Mutating a minibinder against a YjcQ family protein

A tryptophan in a loop marks this site on the target, a YjcQ family protein. The site also includes several glutamates, a nonpolar stretch of proline and isoleucine, and strands bearing threonines and a tyrosine. The binder is a miniprotein of 94 residues.

Target sequence: MDNFKIIYKILKVFEKNLDVEEPDWEDLTPKKLNISEVLWQNLIQMLIKAGYIDGIKITSTATGTYLTPINPQITLQGLQYLEENSMMRKAYRLAKGIKDITPGI

Starting binder sequence: SVKKLVKKLIKLMKKKEKITDEMIKLAKEIVESIKTSKKAYKIARKVLKKKLGKEGYYINRTDYGVNIYIKAKNGELAVTFYHYRGEYYVQYSN

In silico complex, binder last:
Amino acid sequence: MDNFKIIYKILKVFEKNLDVEEPDWEDLTPKKLNISEVLWQNLIQMLIKAGYIDGIKITSTATGTYLTPINPQITLQGLQYLEENSMMRKAYRLAKGIKDITPGI
Amino acid sequence: SVKKLVKKLIKLMKKKEKITDEMIKLAKEIVESIKTSKKAYKIARKVLKKKLGKEGYYINRTDYGVNIYIKAKNGELAVTFYHYRGEYYVQYSN
């Protein structure tokens, strides 16, 4: 139901891994995200096709779709998506009357 | 040992002009070893880094699957085992 929450979580893991020399991808698996393999593959493909992540090859065959990691990483577009999503969440809280401390100006 | 297998695969990929059946077999053996042993995974990762430096490879071991990818001058090879399918998938180009 919350596919956008899952997408956000996936992109946050990729963002965290930008600062890691040998990243651990265990947090990105269907099991760790508590979703089906089918949903996971569809979400990863959507993120690749949207240009939010790259370094994963998609191959479609008669027996199914294969995701082959070559150098999985977030793109600049993926980072922009995270920034826009953060700004939308802040604006939503403000509209609902939930006031946060204003970020340092 | 997985150390020996990784060293041999790298040597062949640097020497040969094409990805061969021997290289594919070695990569499958490496993935099988890594699949069953996290220690083997750590060893393979260290050997890849030592022999290839920072770039030209990717290795992963998770509860979803295990893979190795190596890019050399004359070709690239990826072998992945998907736990949920119980199968190996091989990709290469020259």
């Amino acid at each position: 139901m919350d596919n956008f929450k899952i997408i956000y979580k996936i992109l946050k893991v990729f963002e965290k891994n930008l600062d890691v020399e040998e990243p651990d991808w265990e947090d990105l698996t269907p099991k760790k995200l508590n979703i089906s393999e089918v949903l996971w593959q569809n979400l990863i493909q959507m993120l690749i096709k949207a240009g939010y992540i790259d370094g994963i090859k998609i191959t479609s065959t008669a027996t199914g779709t294969y995701l082959t990691p070559i150098n999985p990483q977030i793109t600049l577009q993926g980072l922009q998506y995270l920034e826009e999503n953060s700004m939308m969440r802040k604006a939503y809280r403000l509209a609902k009357g939930i006031k946060d401390i204003t970020p340092g100006i | 040992s997985v150390k020996k297998l990784v060293k041999k695969l790298i040597k062949l990929m640097k020497k040969k002009e094409k990805i061969t059946d021997e290289m594919i077999k070695l990569a499958k053996e490496i993935v099988e070893s890594i699949k069953t042993s996290k220690k083997a995974y750590k060893i393979a990762r260290k050997v890849l880094k030592k022999k290839l430096g920072k770039e030209g490879y990717y290795i992963n071991r998770t509860d979803y699957g295990v893979n190795i990818y190596i890019k050399a001058k004359n070709g690239e090879l990826a072998v992945t085992f998907y736990h949920y399918r119980g199968e190996y998938y091989v990709q290469y180009s020259n």

All structures and binding outcomes here are computational estimates, and none has been measured. Every mutation is in the binder, and each mutant is built from and compared with the reference, the best design up to that point.

1. Binder Arg45, in the third helix, forms a salt bridge with target Glu22, while Asn60, in the first strand, grazes target Trp25. What follows from mutating arginine 45 to glutamate and asparagine 60 to phenylalanine? Prediction: The mutant is expected to be a much weaker binder, with no reliable placement on the target. Repulsion between Glu45 and target Glu22 is a plausible cause, though the bulky phenylalanine may contribute.

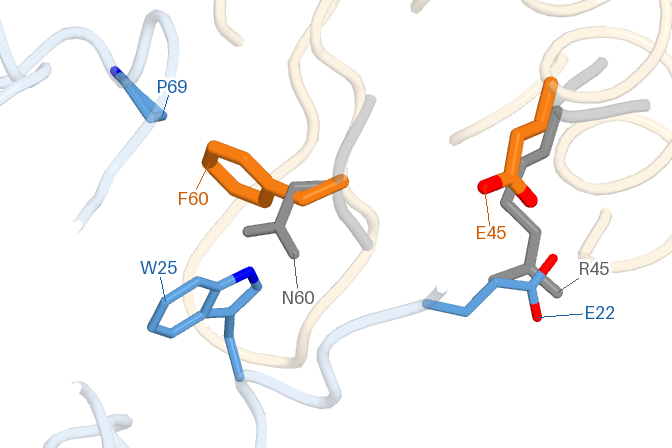
Arginine 45 to glutamate and asparagine 60 to phenylalanine, with old side chains gray, new ones orange, and target Glu22, Trp25 and Pro69 blue. Only one of the repeated predictions is pictured each time, with dashes for its possible hydrogen bonds; the description keeps to bonds found in a majority of the models.

2. Tyr64, in a binder loop, lies against target Thr29, Pro30, Glu37 and Trp40 and hydrogen-bonds to Gln41. The binder's fourth-strand Tyr89 rests on target Thr59 and Tyr66. How do tyrosine 64 to glutamate and tyrosine 89 to histidine fare? Prediction: A weaker binder is expected. Glu64 packs only against target Pro30 and approaches the like charge of Glu37, while His89 keeps only target Tyr66. Lost packing and repulsion probably both count.

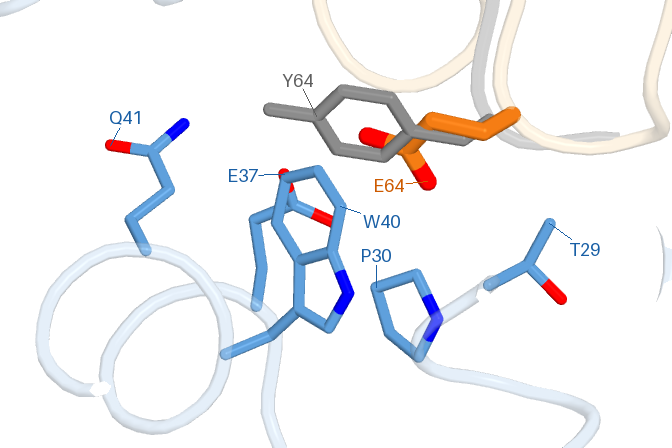
Tyrosine 64 to glutamate, with target Pro30, Glu37 and Trp40.

3. The binder's first-strand Thr62 touches target Trp25, Glu26 and Thr29. Its loop neighbor Asp63 hydrogen-bonds to target Thr29, touches Lys31 and lies near Glu26. What about threonine 62 to asparagine with aspartate 63 to lysine? Prediction: This pair is expected to make a far weaker binder. No dependable complex emerges, so disturbed packing at position 62 cannot be distinguished from a poor fit of the long lysine.

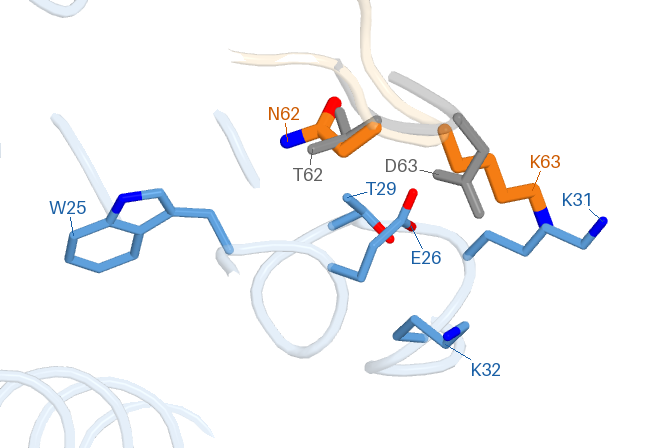
Threonine 62 to asparagine and aspartate 63 to lysine, overlaid on the reference pose near target Trp25, Glu26 and Thr29.

4. What if the only mutation is aspartate 63 to serine, at the loop position beside target Glu26, Thr29 and Lys31? Prediction: The mutant is expected to be a stronger binder and becomes the reference. Ser63 keeps the hydrogen bond to target Thr29 and the contact with Lys31, and bonds to Glu26 through both backbone and side chain. Replacing a like-charge encounter with hydrogen bonds likely explains the gain, even though binder Tyr64 loses contact with target Glu37.

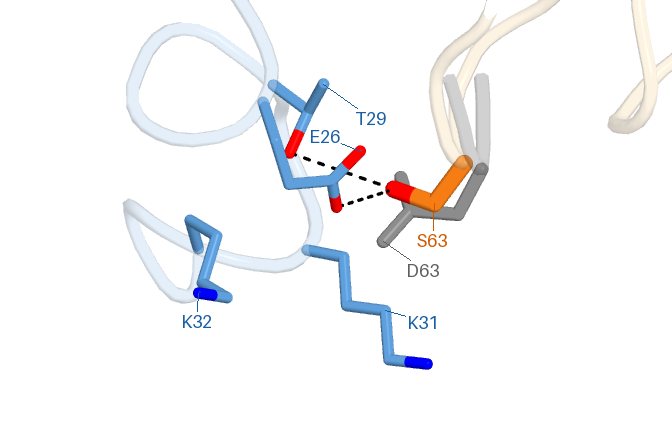
Aspartate 63 to serine, beside target Glu26, Thr29 and Lys31.

5. Binder Thr62 sits against target Trp25, Glu26 and Thr29, and binder Tyr89 against target Thr59 and Tyr66. What comes of threonine 62 to arginine plus tyrosine 89 to phenylalanine? Prediction: A much weaker binder is expected, and its position on the target is uncertain. Arginine may be too large for the threonine's space, but the two mutations are not separated.

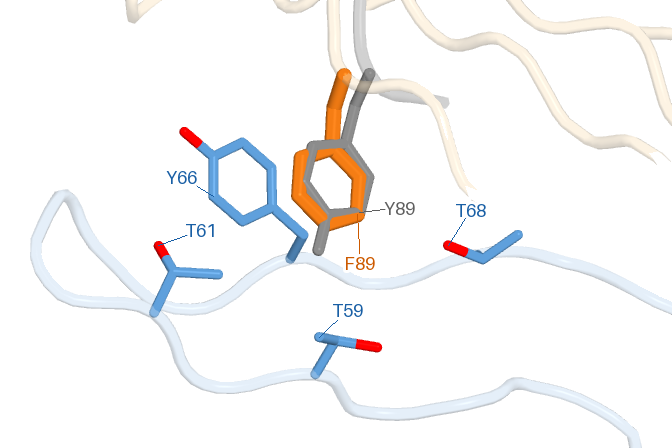
Tyrosine 89 to phenylalanine, near target Thr59 and Tyr66.

6. Tyr58, in the binder's first strand, hydrogen-bonds to target Trp25 and covers Pro69, Ile70 and Pro72. Second-strand Asn67 also meets target Pro69. How do tyrosine 58 to tryptophan and asparagine 67 to valine compare? Prediction: The result is expected to be a far weaker binder. Trp58 contacts target Trp25, Ile70 and Pro72 but loses the hydrogen bond and Pro69, which Val67 only brushes. A looser fit around that proline may be responsible.

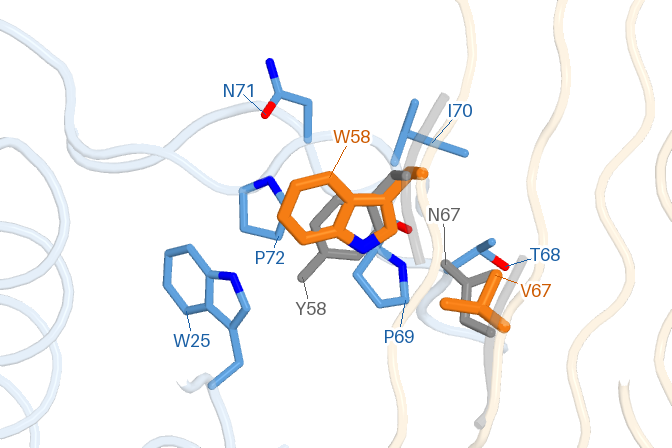
Tyrosine 58 to tryptophan and asparagine 67 to valine, with target Trp25, Pro69, Ile70 and Pro72.

7. Binder Tyr64 now contacts target Thr29, Pro30 and Trp40 and hydrogen-bonds to Gln41. What does tyrosine 64 to isoleucine do? Prediction: It is expected to give a weaker binder. Ile64 retains the packing partners but cannot bond to target Gln41, which binder Arg85 picks up. Binder Ser63 loses its bond to target Thr29 and contact with Lys31, and binder Lys49 its salt bridge to target Glu21. The tyrosine may therefore help seat the whole loop.

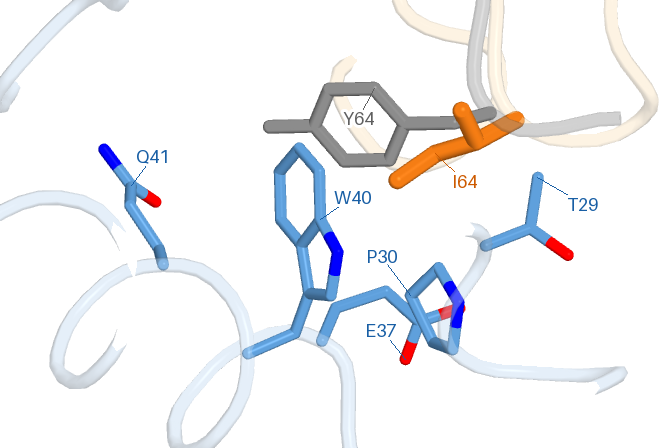
Tyrosine 64 to isoleucine, among target Thr29, Pro30, Trp40 and Gln41.

8. The binder's first-strand Tyr57 skims target Ile70, while Tyr89 meets target Thr59 and Tyr66. What is the effect of tyrosine 57 to leucine with tyrosine 89 to arginine? Prediction: The mutant is expected to be a much weaker binder, without a trustworthy bound arrangement. The contacts do not reveal which mutation is responsible.

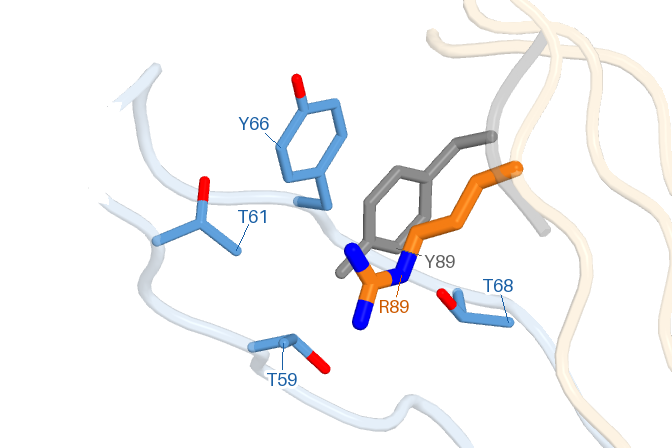
Tyrosine 89 to arginine, with target Thr59, Thr61 and Tyr66.

9. Tyr69, in the binder's second strand, leans on target Ile70. What happens on mutating tyrosine 69 to glutamine? Prediction: This mutation alone is expected to produce a far weaker binder, one that cannot be placed with confidence. A flexible, polar glutamine is probably a poor substitute for a broad ring against the nonpolar isoleucine.

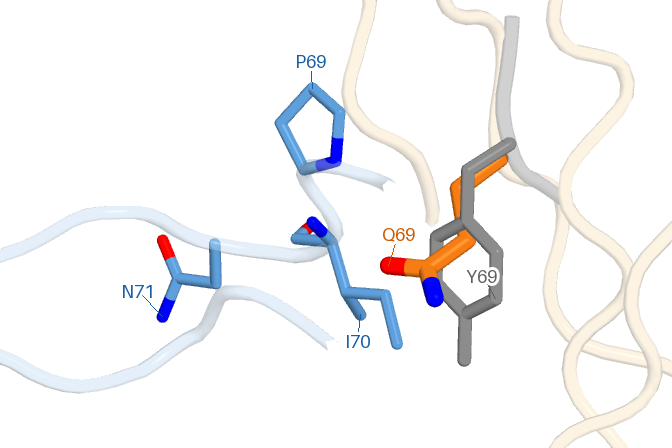
Tyrosine 69 to glutamine, overlaid on the reference pose near target Pro69, Ile70 and Asn71.

10. Binder loop residue Tyr84 touches target Glu37 and hydrogen-bonds to Gln41, and binder Tyr89 spans target Thr59 and Tyr66. How about tyrosine 84 to glutamine with tyrosine 89 to proline? Prediction: A weaker binder is expected. Gln84 hardly reaches target Glu37, and Pro89 keeps only target Tyr66. Binder Tyr64 and Arg85 gain interactions with target Glu37, but binder Lys49 and Ser63 lose some of theirs. Removing two rings likely costs packing, and proline may distort the strand.

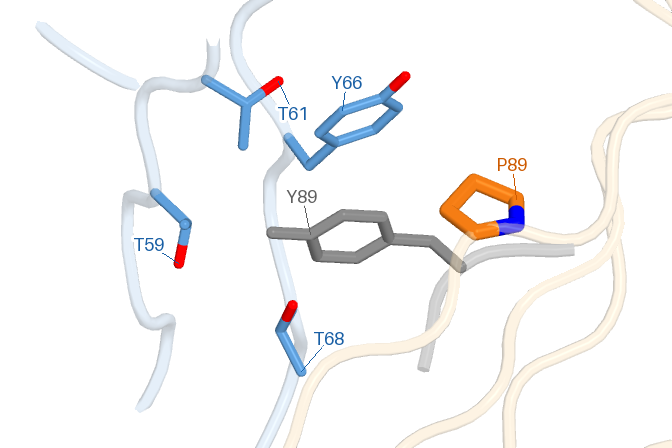
Tyrosine 89 to proline, beside target Thr59 and Tyr66.

11. In the binder's fourth strand, Glu87 hydrogen-bonds to target Tyr66, and Tyr89 touches both that ring and target Thr59. What results from glutamate 87 to glycine and tyrosine 89 to leucine? Prediction: The mutant is expected to bind about as well as the reference, which stays in place. Gly87 makes no lasting contact, while Leu89 still meets target Tyr66. Neither the hydrogen bond nor an aromatic ring at position 89 appears essential.

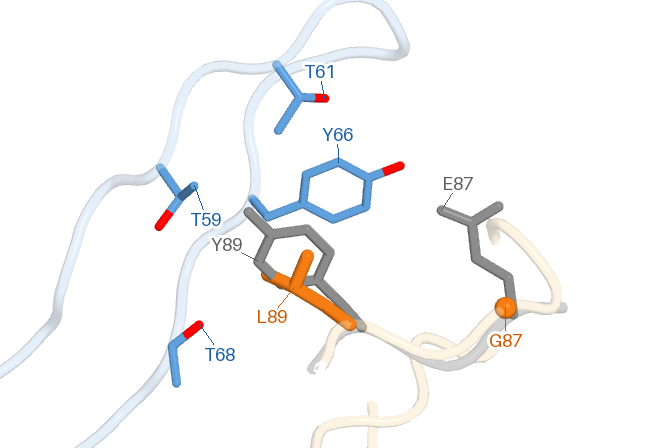
Glutamate 87 to glycine and tyrosine 89 to leucine, near target Thr59 and Tyr66.

12. Binder Ser63 bonds to target Glu26 and Thr29, and binder Tyr69 lies on target Ile70. Where do serine 63 to threonine and tyrosine 69 to serine lead? Prediction: They are expected to yield a much weaker binder with no well-defined complex. Losing the ring at position 69 could suffice, as mutant 9 suggests, so the threonine's own effect remains unknown.

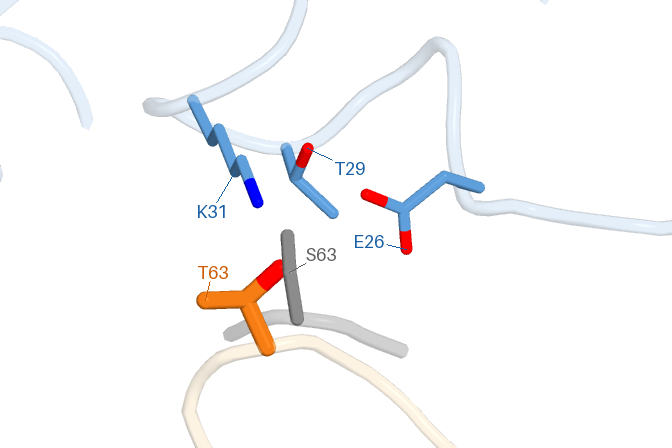
Serine 63 to threonine, overlaid on the reference pose with target Glu26, Thr29 and Lys31.

13. Binder Asn67 rests against target Pro69. How does asparagine 67 to histidine fare? Prediction: The mutant is expected to be a weaker binder. His67 keeps that contact and adds a hydrogen bond to the proline's backbone, yet binder Ser63 loses contact with target Lys31, and binder Gln91 its packing against target Thr68. The larger side chain may shift the interface enough to outweigh the new bond.

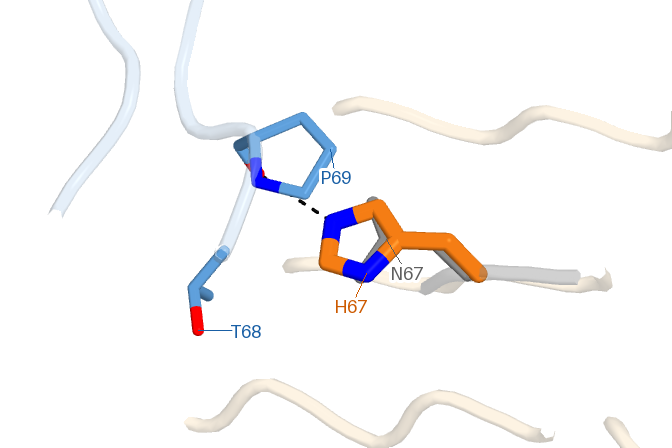
Asparagine 67 to histidine, beside target Thr68 and Pro69.

14. Binder Arg45 pairs with target Glu22. Tyr82, in the binder's third strand, contacts target Tyr66 and Leu67 and hydrogen-bonds to the latter's backbone. What do arginine 45 to lysine and tyrosine 82 to aspartate bring? Prediction: A far weaker binder is expected. Lys45 preserves the salt bridge, but Asp82 finds no steady partner, and binder Ser63 and Tyr84 lose hydrogen bonds. The aspartate, perhaps too short to reach the target, is the likelier cause.

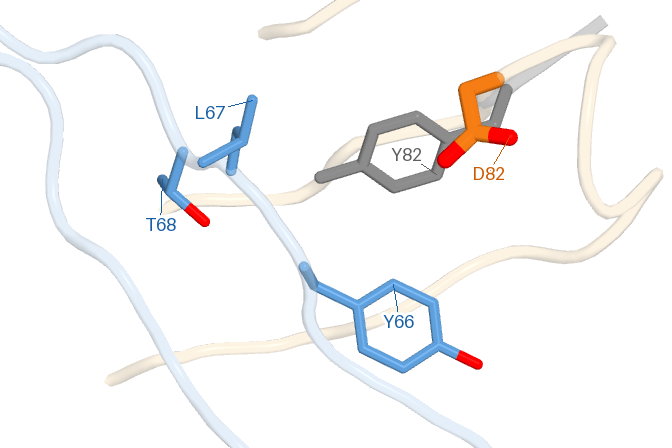
Tyrosine 82 to aspartate, with target Tyr66, Leu67 and Thr68.

15. With binder Arg45 bridging to target Glu22, and binder Ser63 bonding to target Glu26 and Thr29, what follows from arginine 45 to methionine and serine 63 to alanine? Prediction: The mutant is expected to be a much weaker binder, and no convincing complex is found. Methionine lacks the charge and alanine the hydroxyl, so either loss, or both, may account for this.

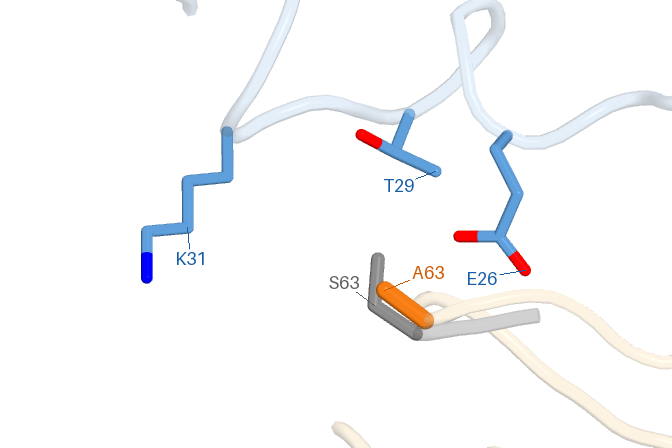
Serine 63 to alanine, near target Glu26, Thr29 and Lys31.

16. Binder Tyr82 engages target Tyr66 and Leu67, while fourth-strand Gln91 hydrogen-bonds to target Thr59 and Thr68. What about tyrosine 82 to glutamate with glutamine 91 to leucine? Prediction: A stronger binder is expected, and both mutations join Ser63 in the reference. Glu82 hydrogen-bonds to target Gln41, and Leu91 lies against target Lys57 and Thr68. Binder Asn60 and Tyr64 gain packing with target Trp25 and Glu37, respectively. Glutamate's reach, longer than aspartate's, and leucine's nonpolar surface may both help.

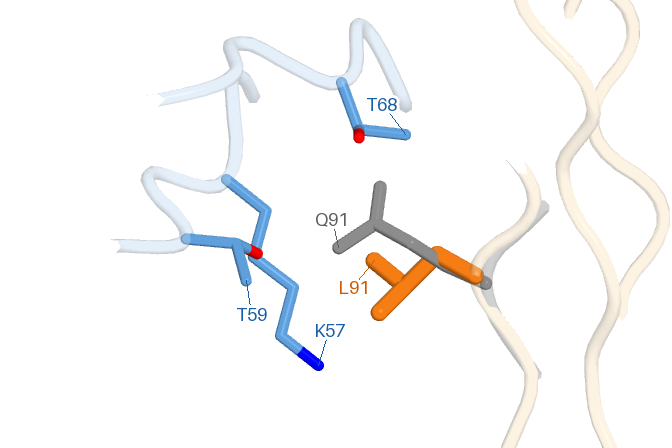
Glutamine 91 to leucine, with target Lys57, Thr59 and Thr68.

17. Binder Tyr58 bonds to target Trp25 and covers Pro69, Ile70 and Pro72, and binder Asn67 touches target Pro69. What is the effect of tyrosine 58 to phenylalanine with asparagine 67 to serine? Prediction: This mutant is expected to be a stronger binder, so both mutations carry forward. Phe58 trades the hydrogen bond for packing against target Trp25 and keeps its other partners, while Ser67 still meets target Pro69. The smaller pair may settle more closely onto this nonpolar patch, though neither is tested alone.

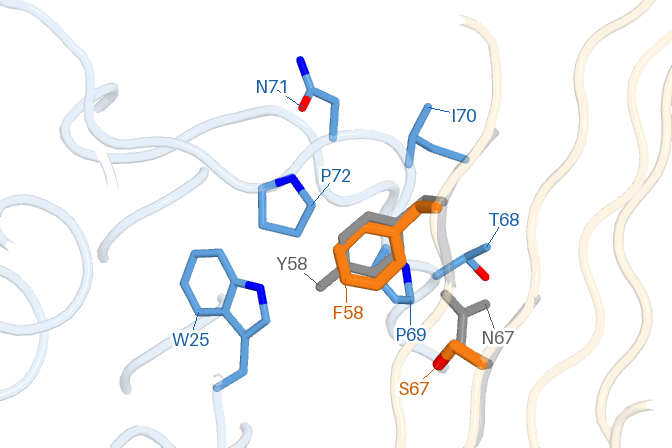
Tyrosine 58 to phenylalanine and asparagine 67 to serine, with target Trp25, Pro69, Ile70 and Pro72.

18. Binder Glu82 hydrogen-bonds to target Gln41. What does glutamate 82 to leucine do? Prediction: It is expected to make a far weaker binder, with no reliable bound position. Tyrosine and glutamate each form a hydrogen bond from here, whereas leucine cannot and aspartate does not, suggesting a need for both reach and a polar tip.

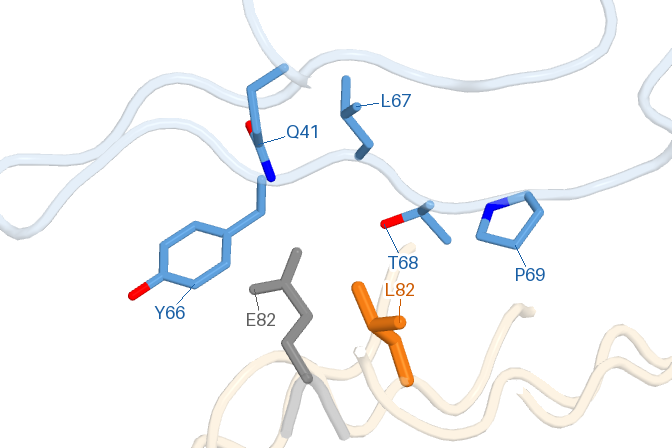
Glutamate 82 to leucine, overlaid on the reference pose near target Gln41, Tyr66 and Leu67.

19. Binder Phe58 contacts target Trp25, Pro69, Ile70 and Pro72. Binder Tyr64 touches target Thr29, Pro30, Glu37 and Trp40 and bonds to Gln41. What comes of phenylalanine 58 to tyrosine with tyrosine 64 to phenylalanine? Prediction: A much weaker binder is expected, and its placement is unresolved. Losing the hydroxyl that bonds to target Gln41 may matter. However, isoleucine at position 64 costs less, so restoring Tyr58 alongside Ser67 may also contribute.

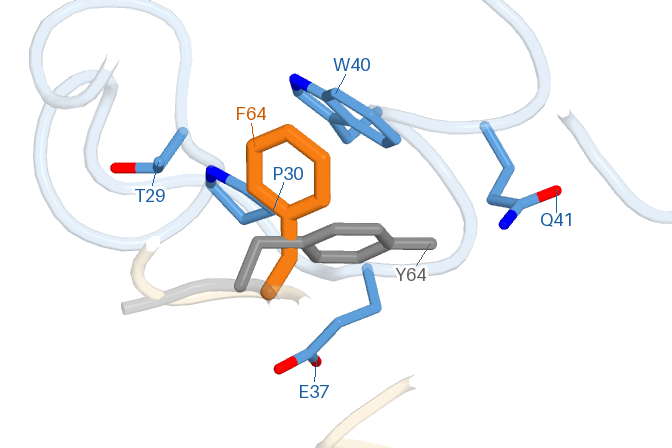
Tyrosine 64 to phenylalanine, overlaid on the reference pose with target Pro30, Trp40 and Gln41.

The best design overall is mutant 17, which is expected to be a much stronger binder than the starting design and has a confidently predicted interface. Its new residues are Phe58, Ser63, Ser67, Glu82 and Leu91.

Final binder sequence: SVKKLVKKLIKLMKKKEKITDEMIKLAKEIVESIKTSKKAYKIARKVLKKKLGKEGYFINRTSYGVSIYIKAKNGELAVTFEHYRGEYYVLYSN

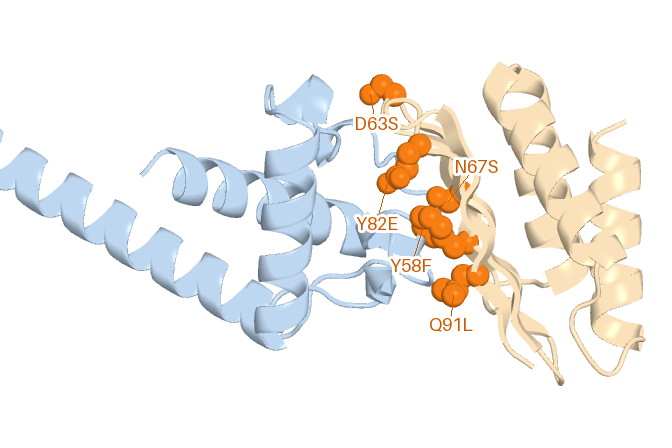
The final complex, with the target pale blue, the binder pale orange and side chains that differ from the start as orange spheres.

Against this target, the predictions favor aromatic cover for the patch formed by Trp25, Pro69, Ile70 and Pro72, supplied by binder Phe58 and Tyr69 with a small residue at position 67. In the binder's loop, they favor a small, neutral hydrogen-bond donor at 63, facing target Glu26 and Thr29, and tyrosine at 64, reaching target Trp40 and Gln41. Binder position 82 suits a long side chain with a polar tip. Evidence from paired mutations alone supports a positive charge at 45 opposite target Glu22, a compact threonine at 62 and leucine at 91. Positions 87 and 89 appear more forgiving, at least of glycine and leucine.

The predictions argue against placing acidic side chains beside target Glu22, Glu26 or Glu37, enlarging binder residues 58, 62 or 67, removing the tyrosine at 64 or 69, and putting a short or nonpolar side chain at 82.